# Design review: a nanobody against an HTH LytTR-type domain-containing protein

Target sequence: MRTVLKATCGKHSKEISVSQITHFVAEDKYVIAYYPDGVLVLNETLKALEAELADEFIRAHRKALVRRSLISMFKTRPDDSQAGEVLLLGTENWIPVSRSHSAQIKSAMGA

Starting nanobody, numbered sequentially along the chain: QVQLVESGGGMVQPGGSLRLSCAASGFTSGILEMSWVRRAPGKGPEWVSTISKSGFMISYADSVKGRFTISRDNAKNTLYLQMNSLKPEDTALYYCTALVVVLIGGFLEAVDYWGQGTQVTVSS

Co-folded model of the target and the binder:
């Protein structure tokens, strides 16, 4: 499995260790990999990243993968008990969790 | 020419409300995230709130949660901050920032742009 993420254009690359990535978010035509000191802009899909990095990351939303070990709290929506948000430990980010992904997120927290 | 122009600042009494706007122009690629950052007299910058392009990610500093609401209009490339229940400690110069993907030296980079700021003063 990949231990480093690279953003390449032509012969050049920018890279960050996968261990530093807290979450991935699809925005516009890009996937943004977040780490404490910044972001890495990728031309990869969440589907491909999910498949490759399944040991470390789990799908929270069609637009988001989150690091399994950083999932610390789950908060349900007041208007939908099957949807919610998760807090990633060491960040100020609450990541939306879709109805279809809530069960697997809750299971990952209990495991 | 890339520009972020804030407006809507002013003087207001405690408990009052203001709505800040930030018009973005000249960006050839999409703006991924927009934020409000404030700088109070004699203090360093303090992050206030961030919203992603789709509105998928919205976050607030604890000091403003429940009182401030961030939003954006992607068709107008405009960011807003609705500030309610204003307190004297909210007095600051409020900056709009934008996180944009650019191509630098063959790399896709995320770059922050900053506006000039709009002054908010809360006093009786």
């Amino acid at each position: 499995m990949r231990t480093v993420l690279k953003a390449t254009c032509g012969k050049h690359s920018k890279e960050i260790s996968v261990s530093q990535i807290t979450h991935f978010v699809a925005e516009d035509k890009y996937v943004i990999a977040y780490y404490p000191d910044g972001v890495l802009v990728l031309n990869e899909t969440l589907k491909a990243l999910e498949a490759e990095l399944a040991d470390e990351f789990i799908r929270a939303h069609r637009k988001a993968l989150v690091r399994r070990s950083l999932i610390s709290m789950f908060k349900t929506r007041p208007d939908d008990s099957q949807a919610g948000e998760v807090l990633l430990l060491g960040t100020e980010n609450w990541i939306p969790v879709s109805r279809s992904h809530s069960a697997q997120i809750k299971s990952a927290m209990g495991a | 020419q890339v520009q972020l122009v804030e407006s809507g600042g002013g003087m207001v009494q405690p408990g009052g409300s203001l709505r800040l706007s930030c018009a973005a122009s000249g960006f050839t690629s999409g703006i991924l995230e927009m934020s409000w950052v404030r700088r109070a007299p004699g203090k360093g910058p303090e992050w206030v709130s961030t919203i992603s392009k789709s509105g998928f990610m919205i976050s607030y500093a604890d000091s403003v949660k429940g009182r401030f609401t961030i939003s954006r209009d992607n068709a107008k490339n405009t960011l807003y901050l609705q500030m309610n229940s204003l307190k004297p400690e909210d007095t600051a110069l409020y900056y709009c920032t934008a996180l944009v993907v650019v191509l630098i030296g063959g790399f896709l980079e995320a770059v922050d742009y900053w506006g000039q700021g709009t002054q908010v003063t809360v006093s009786s």

All structures here are computed models of target and binder, and all binding outcomes are predictions drawn from them, not measurements.

## K53->Y, M57->Q and L103->F

With K53->Y, M57->Q and L103->F, the predicted bond with the target is about as strong as in the starting design, which remains the baseline. In CDR2, Y53 gives up the lysine's salt bridge to target D28 and rests against E27 and D28. Q57 trades contact with target V25 and N93 for hydrogen bonds to H23 and Y34. CDR3 position 103 has no lasting contact in either form. The gains and losses may cancel.

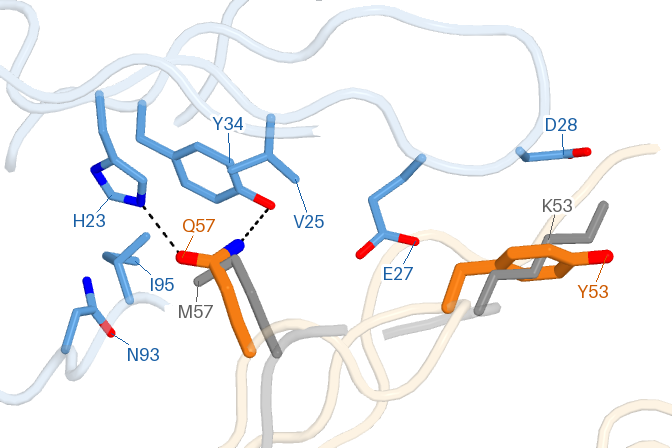
M57->Q and K53->Y near target H23, V25, E27, D28 and Y34, with old side chains in gray, new ones in orange and target residues in blue. Dashes in these pictures mark polar contacts in a single prediction; the description keeps to bonds found in a majority of the models.

## F56->M, S59->D and V101->I

In silico, affinity with F56->M, S59->D and V101->I declines relative to the baseline. In the baseline, CDR2's F56 sits among target V25, H61, K63, A64, I95 and P96, S59 grazes target E92 and N93, and CDR3's V101 meets target Y30 and V41. The candidate cannot be placed reliably. Losing the ring or bringing an acid near E92 could hurt, but the effects cannot be separated.

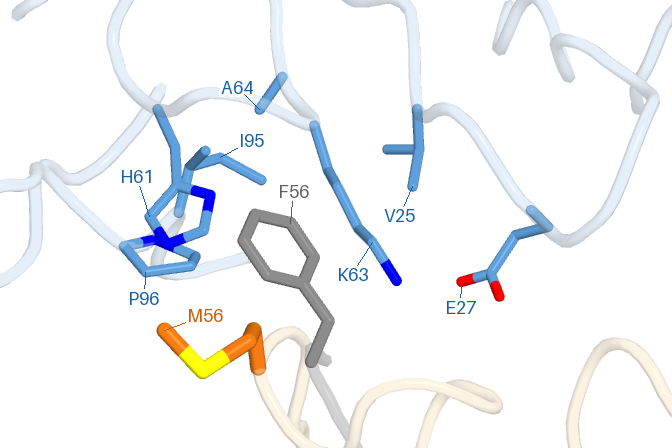
F56->M among target V25, H61, K63, A64, I95 and P96.

## S54->T, F56->V and G106->A

In simulations of the complex, the candidate with S54->T, F56->V and G106->A is predicted to bind less favorably than the baseline. Its position on the target is uncertain. Threonine may crowd the hydrogen bonds from CDR2's S54 to target E27 and K63, and valine is probably too short to replace the F56 ring. G106 in CDR3 has no stable contact to lose.

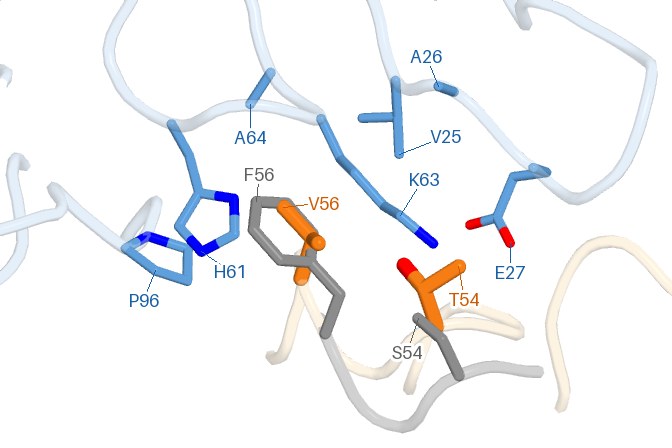
F56->V and S54->T beside target V25, E27, H61, K63 and P96.

## G30->T, L32->K and F107->I

The call for G30->T, L32->K and F107->I is that predicted binding is down. The baseline's L32, in CDR1, lies against target I32, while binder G30 and F107 only brush target D28 and C9, respectively. A charge at a hydrophobic contact is a plausible cause, though there is no dependable model of the new complex to confirm it.

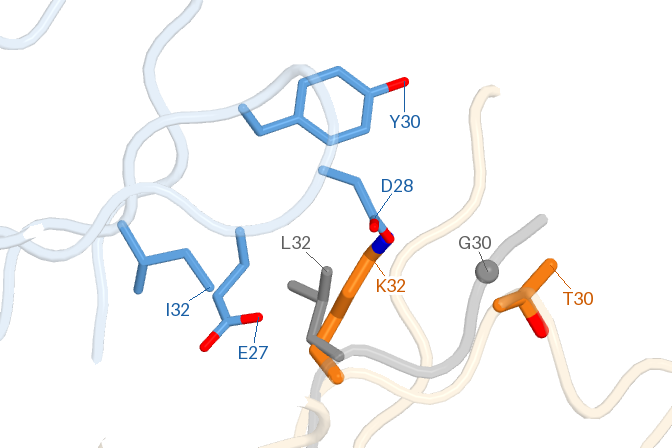
L32->K and G30->T near target E27, D28, Y30 and I32.

## M57->L

In the M57->L candidate, the modeled bond with the target is stronger than in the baseline. This CDR2 methionine touches target V25, N93 and I95, whereas leucine touches V25 and Y34. Its compact, less flexible side chain may suit these strand residues better, even though binder L108 loses contact with target V41. The change is carried forward.

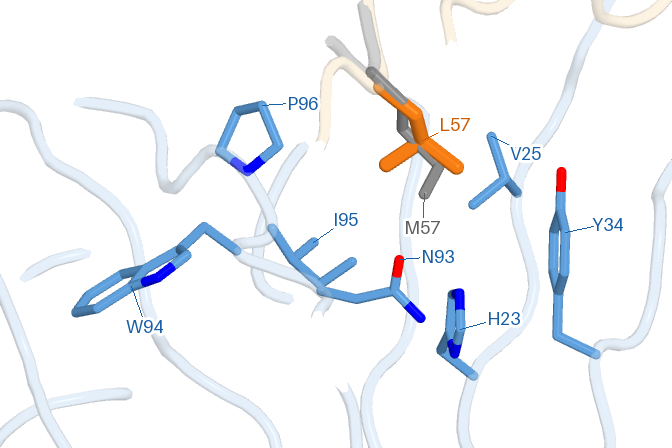
M57->L beside target V25, Y34, N93 and I95.

## E33->L, S52->T and L108->I

Computed affinity with E33->L, S52->T and L108->I improves greatly over the baseline. In CDR1, L33 exchanges the glutamate's hydrogen bond to target Y34 for nonpolar contact with target I32. In CDR2, T52 hydrogen-bonds to target E27, which serine only skims. In CDR3, I108 extends the contact from target Y30 to V41, L42 and N43.

Binder L32 also gains target E27, D28 and Y30, while L57 loses target V25. A closer hydrophobic fit across the loops is a reasonable explanation, but no single change can take the credit. All three enter the baseline.

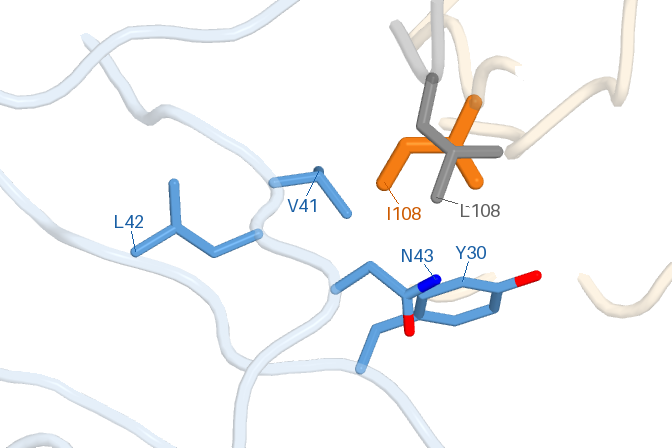
L108->I near target Y30, V41, L42 and N43, with the old binder laid onto the new pose.

## L32->I, L33->E and I108->L

In complex with the target, the candidate carrying L32->I, L33->E and I108->L is predicted to bind less favorably than the baseline. The binder shifts, and its residue 32 keeps only target I32. E33 regains the hydrogen bond to target Y34, while L108 lets go of target L42 and N43. Contacts from binder K53, E109 and A110 also drop away. The recovered hydrogen bond apparently cannot offset the lost packing.

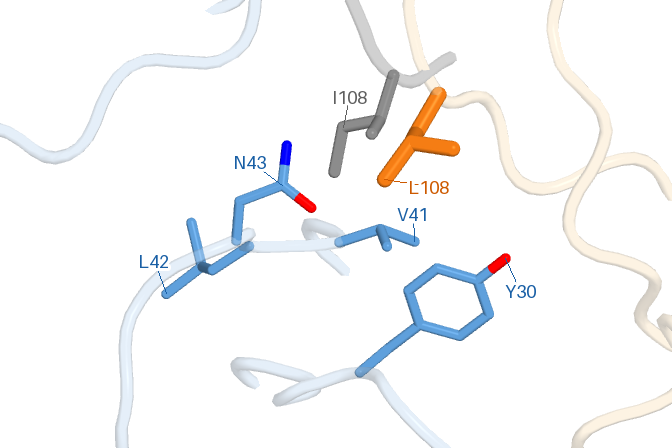
I108->L against target Y30, V41, L42 and N43.

## T52->K

For T52->K, predicted binding is sharply down. The baseline's threonine nestles against target E27 and hydrogen-bonds to it. Lysine could in principle pair with that acid, but the candidate finds no convincing placement. The site probably lacks room for a long side chain, even one of complementary charge.

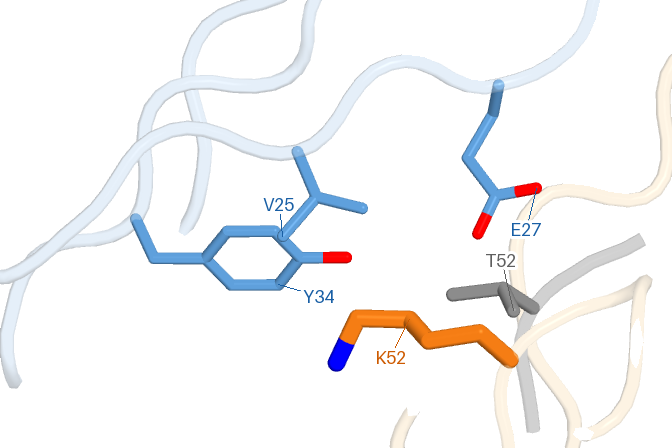
T52->K near target V25, E27 and Y34.

## F56->D

With F56->D, the predicted bond with the target is far weaker than in the baseline. Aspartate forms salt bridges with target R62 and K63 but abandons the ring's contacts with V25, H61, A64 and P96. Binder K53, L57 and I108 also change contacts. This patch seems to value nonpolar coverage well above charge pairing, which must compete with water.

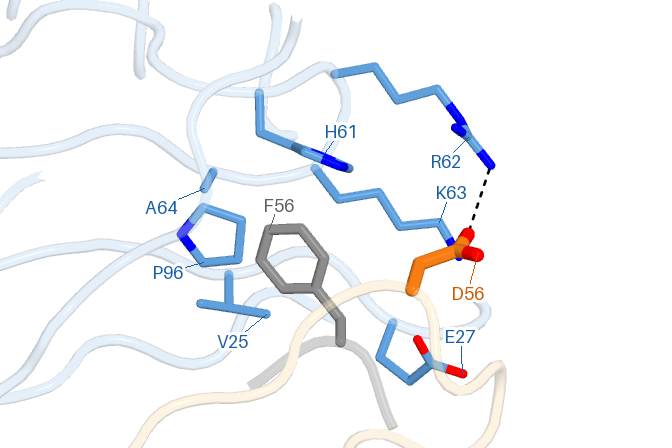
F56->D among target V25, H61, R62, K63, A64 and P96.

## L32->S

In silico, the L32->S candidate's affinity falls far below the baseline's. The leucine spans target E27, D28, Y30, I32 and V41, and with serine the model yields no trustworthy arrangement. A small polar residue presumably leaves that surface uncovered, which suggests that L32 anchors CDR1.

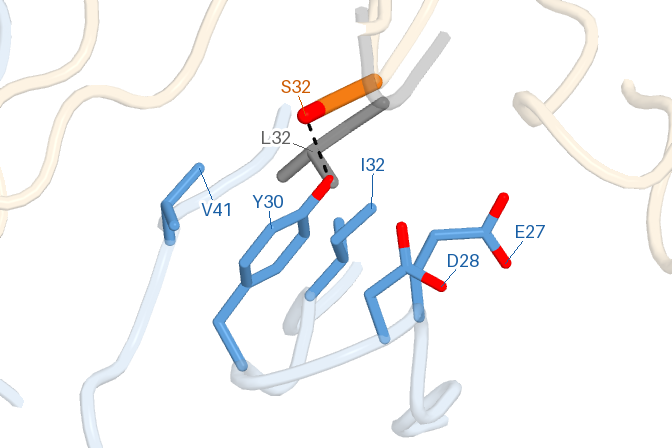
L32->S facing target E27, D28, Y30, I32 and V41.

## L57->V

In the modeled complex, the L57->V candidate is expected to bind less favorably than the baseline. Valine keeps the leucine's current partners, target Y34 and I95, and adds V25, so the local contacts do not explain the result. Nearby, binder T52 loses its hydrogen bond and packing with target E27. The shorter, beta-branched residue may change how CDR2 sits.

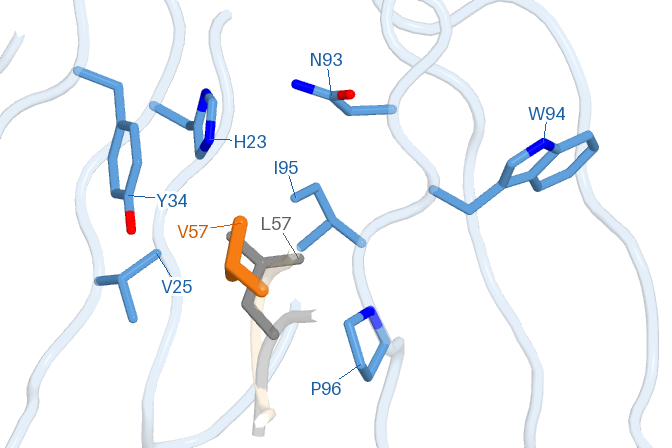
L57->V beside target V25, Y34 and I95.

## E109->S

The call for E109->S is that predicted binding is up. The CDR3 glutamate lies along target T8, C9 and G10. Serine stays against T8 and hydrogen-bonds to the backbone of T8 and G10. A short hydroxyl side chain likely matches this accessible backbone better than a long acid does. Binder I108 loses target V41, but the change joins the baseline.

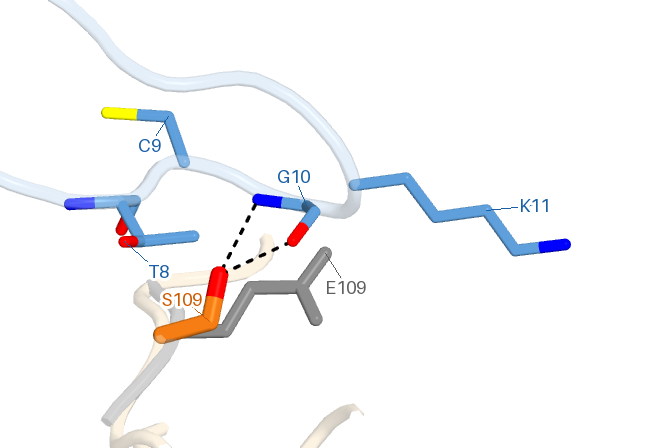
E109->S along target T8, C9, G10 and K11.

## S54->K

In the S54->K candidate, the modeled bond with the target is weaker than in the baseline. S54 hydrogen-bonds to target E27 and K63, including a backbone hydrogen bond with E27. Lysine loses all of this and hardly reaches E27. Its length, and perhaps its charge near K63, seem ill suited to this polar site.

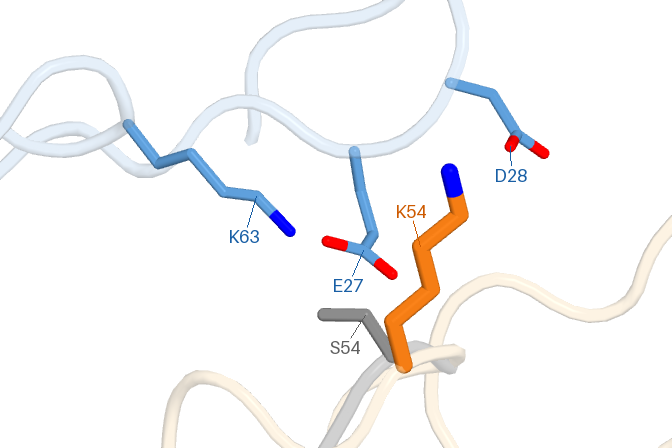
S54->K near target E27, D28 and K63.

## G30->S

Computed affinity with G30->S is on par with the baseline. This CDR1 glycine makes no persistent contact, and serine adds a hydrogen bond to target D28. At the rim of the interface, such a bond may do little more than replace one to water. The baseline keeps glycine.

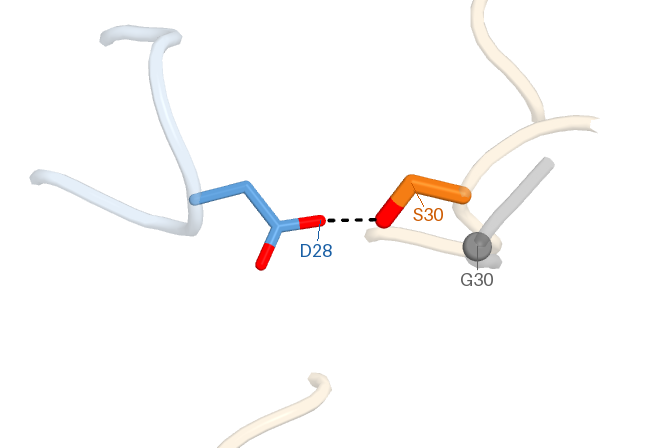
G30->S next to target D28.

## L33->I, S54->G and F56->D

In simulations, the candidate with L33->I, S54->G and F56->D is predicted to bind far less favorably than the baseline. No reliable complex emerges. The changes reshape a side chain touching target I32 and V39, delete the hydroxyl serving target E27 and K63, and remove the F56 ring. Given its earlier result as a single change, F56->D could account for the drop, leaving the cost of the other two unknown.

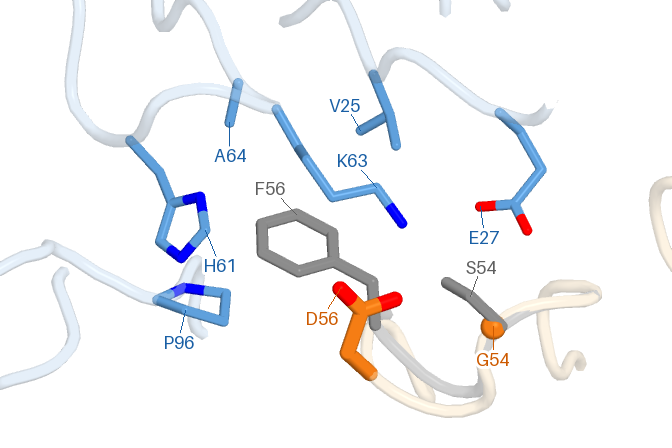
F56->D and S54->G near target V25, E27, H61 and K63, with the candidate laid onto the baseline's pose.

## I104->Y

For I104->Y, predicted binding is flat. The CDR3 isoleucine rests on target G10, while tyrosine makes only glancing contact with it. That contact appears to contribute little, and the larger ring finds no new partner. The change is not kept.

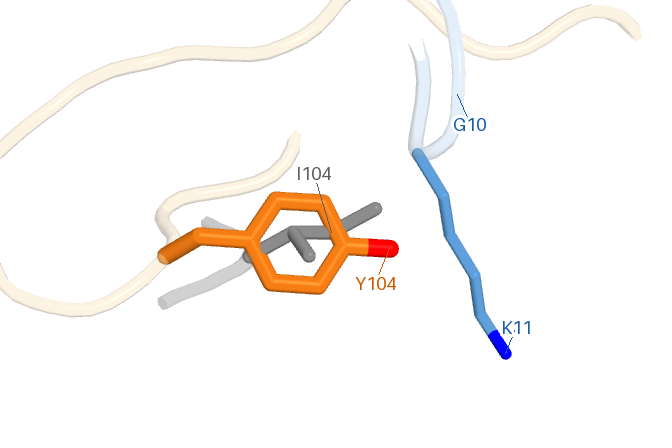
I104->Y near target G10 and K11.

## F56->W

With F56->W, the expected bond with the target is weaker than in the baseline. Tryptophan meets the same target residues as phenylalanine: V25, H61, K63, A64 and P96. Elsewhere, binder L32 swaps target D28 for target I32. The contacts offer no clear cause, although the bulkier ring may fit less comfortably and nudge the binder.

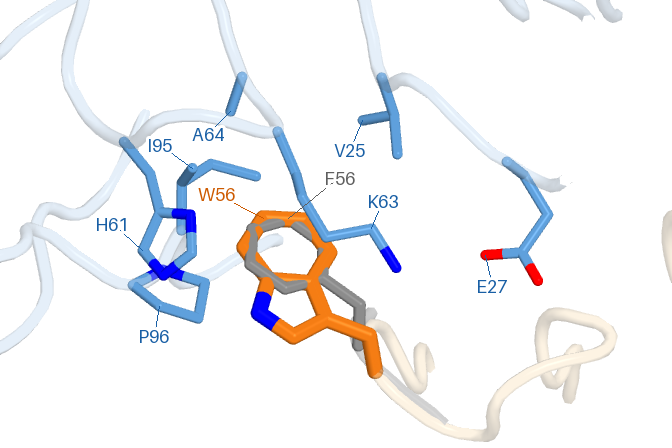
F56->W among target V25, H61, K63, A64 and P96.

## L32->I, L33->W and T52->H

In silico, affinity with L32->I, L33->W and T52->H declines steeply relative to the baseline. There, L32 covers target E27, D28, Y30 and V41, L33 covers target I32 and V39, and T52 now only lightly touches target E27 and Y34. The candidate's binding geometry is unresolved. Two added rings may overcrowd the interface, and altered branching at position 32 may add to the cost.

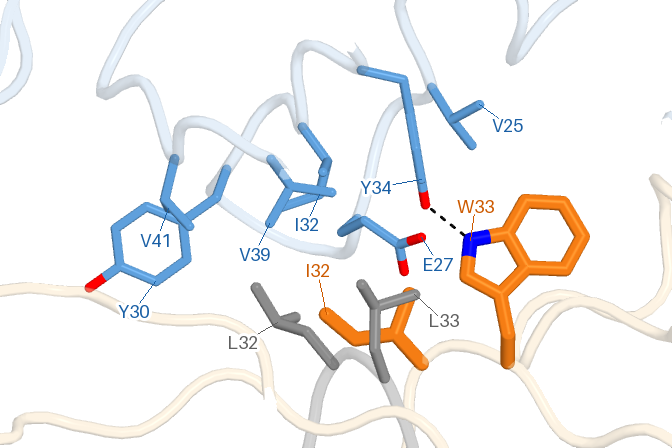
L32->I and L33->W facing target E27, Y30, I32, Y34, V39 and V41.

## The resulting design: E33->L, S52->T, M57->L, L108->I and E109->S

The best design is the baseline reached with E109->S, which carries all five retained changes. It is predicted to bind far better than the starting nanobody, and its interface is modeled with confidence.

Final sequence: QVQLVESGGGMVQPGGSLRLSCAASGFTSGILLMSWVRRAPGKGPEWVSTITKSGFLISYADSVKGRFTISRDNAKNTLYLQMNSLKPEDTALYYCTALVVVLIGGFISAVDYWGQGTQVTVSS

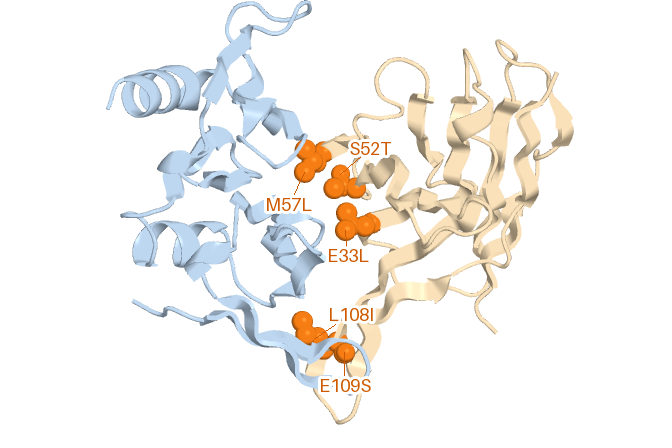
The whole final complex, with the target in pale blue, the binder in pale orange and side chains that differ from the start as orange spheres.

## What this target wants from a binder

The predictions favor well-fitted hydrophobic side chains over the target's strands and adjoining loops. The clearest anchors are binder F56, on target V25, H61, K63, A64 and P96, and binder L32, on target E27, D28, Y30 and V41. At binder position 57, facing target Y34 and I95, leucine is preferred to methionine or valine. Binder L33, T52 and I108 are favored as a set, with their individual contributions unresolved.

At the polar sites, the models favor small hydroxyl side chains: S54 for target E27 and K63, and S109 for the backbone of target T8 and G10, where binder A110 adds backbone hydrogen bonding. Binder K53 keeps a salt bridge to target D28, though it is never varied alone. Framework D62 lies near the like-charged target E92, an untested possible liability.

The predictions argue against lysine at binder positions 52 and 54, despite the nearby acid, against serine at 32, and against either aspartate or tryptophan at 56. The peripheral changes G30->S and I104->Y bring no predicted gain. A new hydrogen bond or salt bridge looks like a poor trade when it costs the packing of L32 or F56.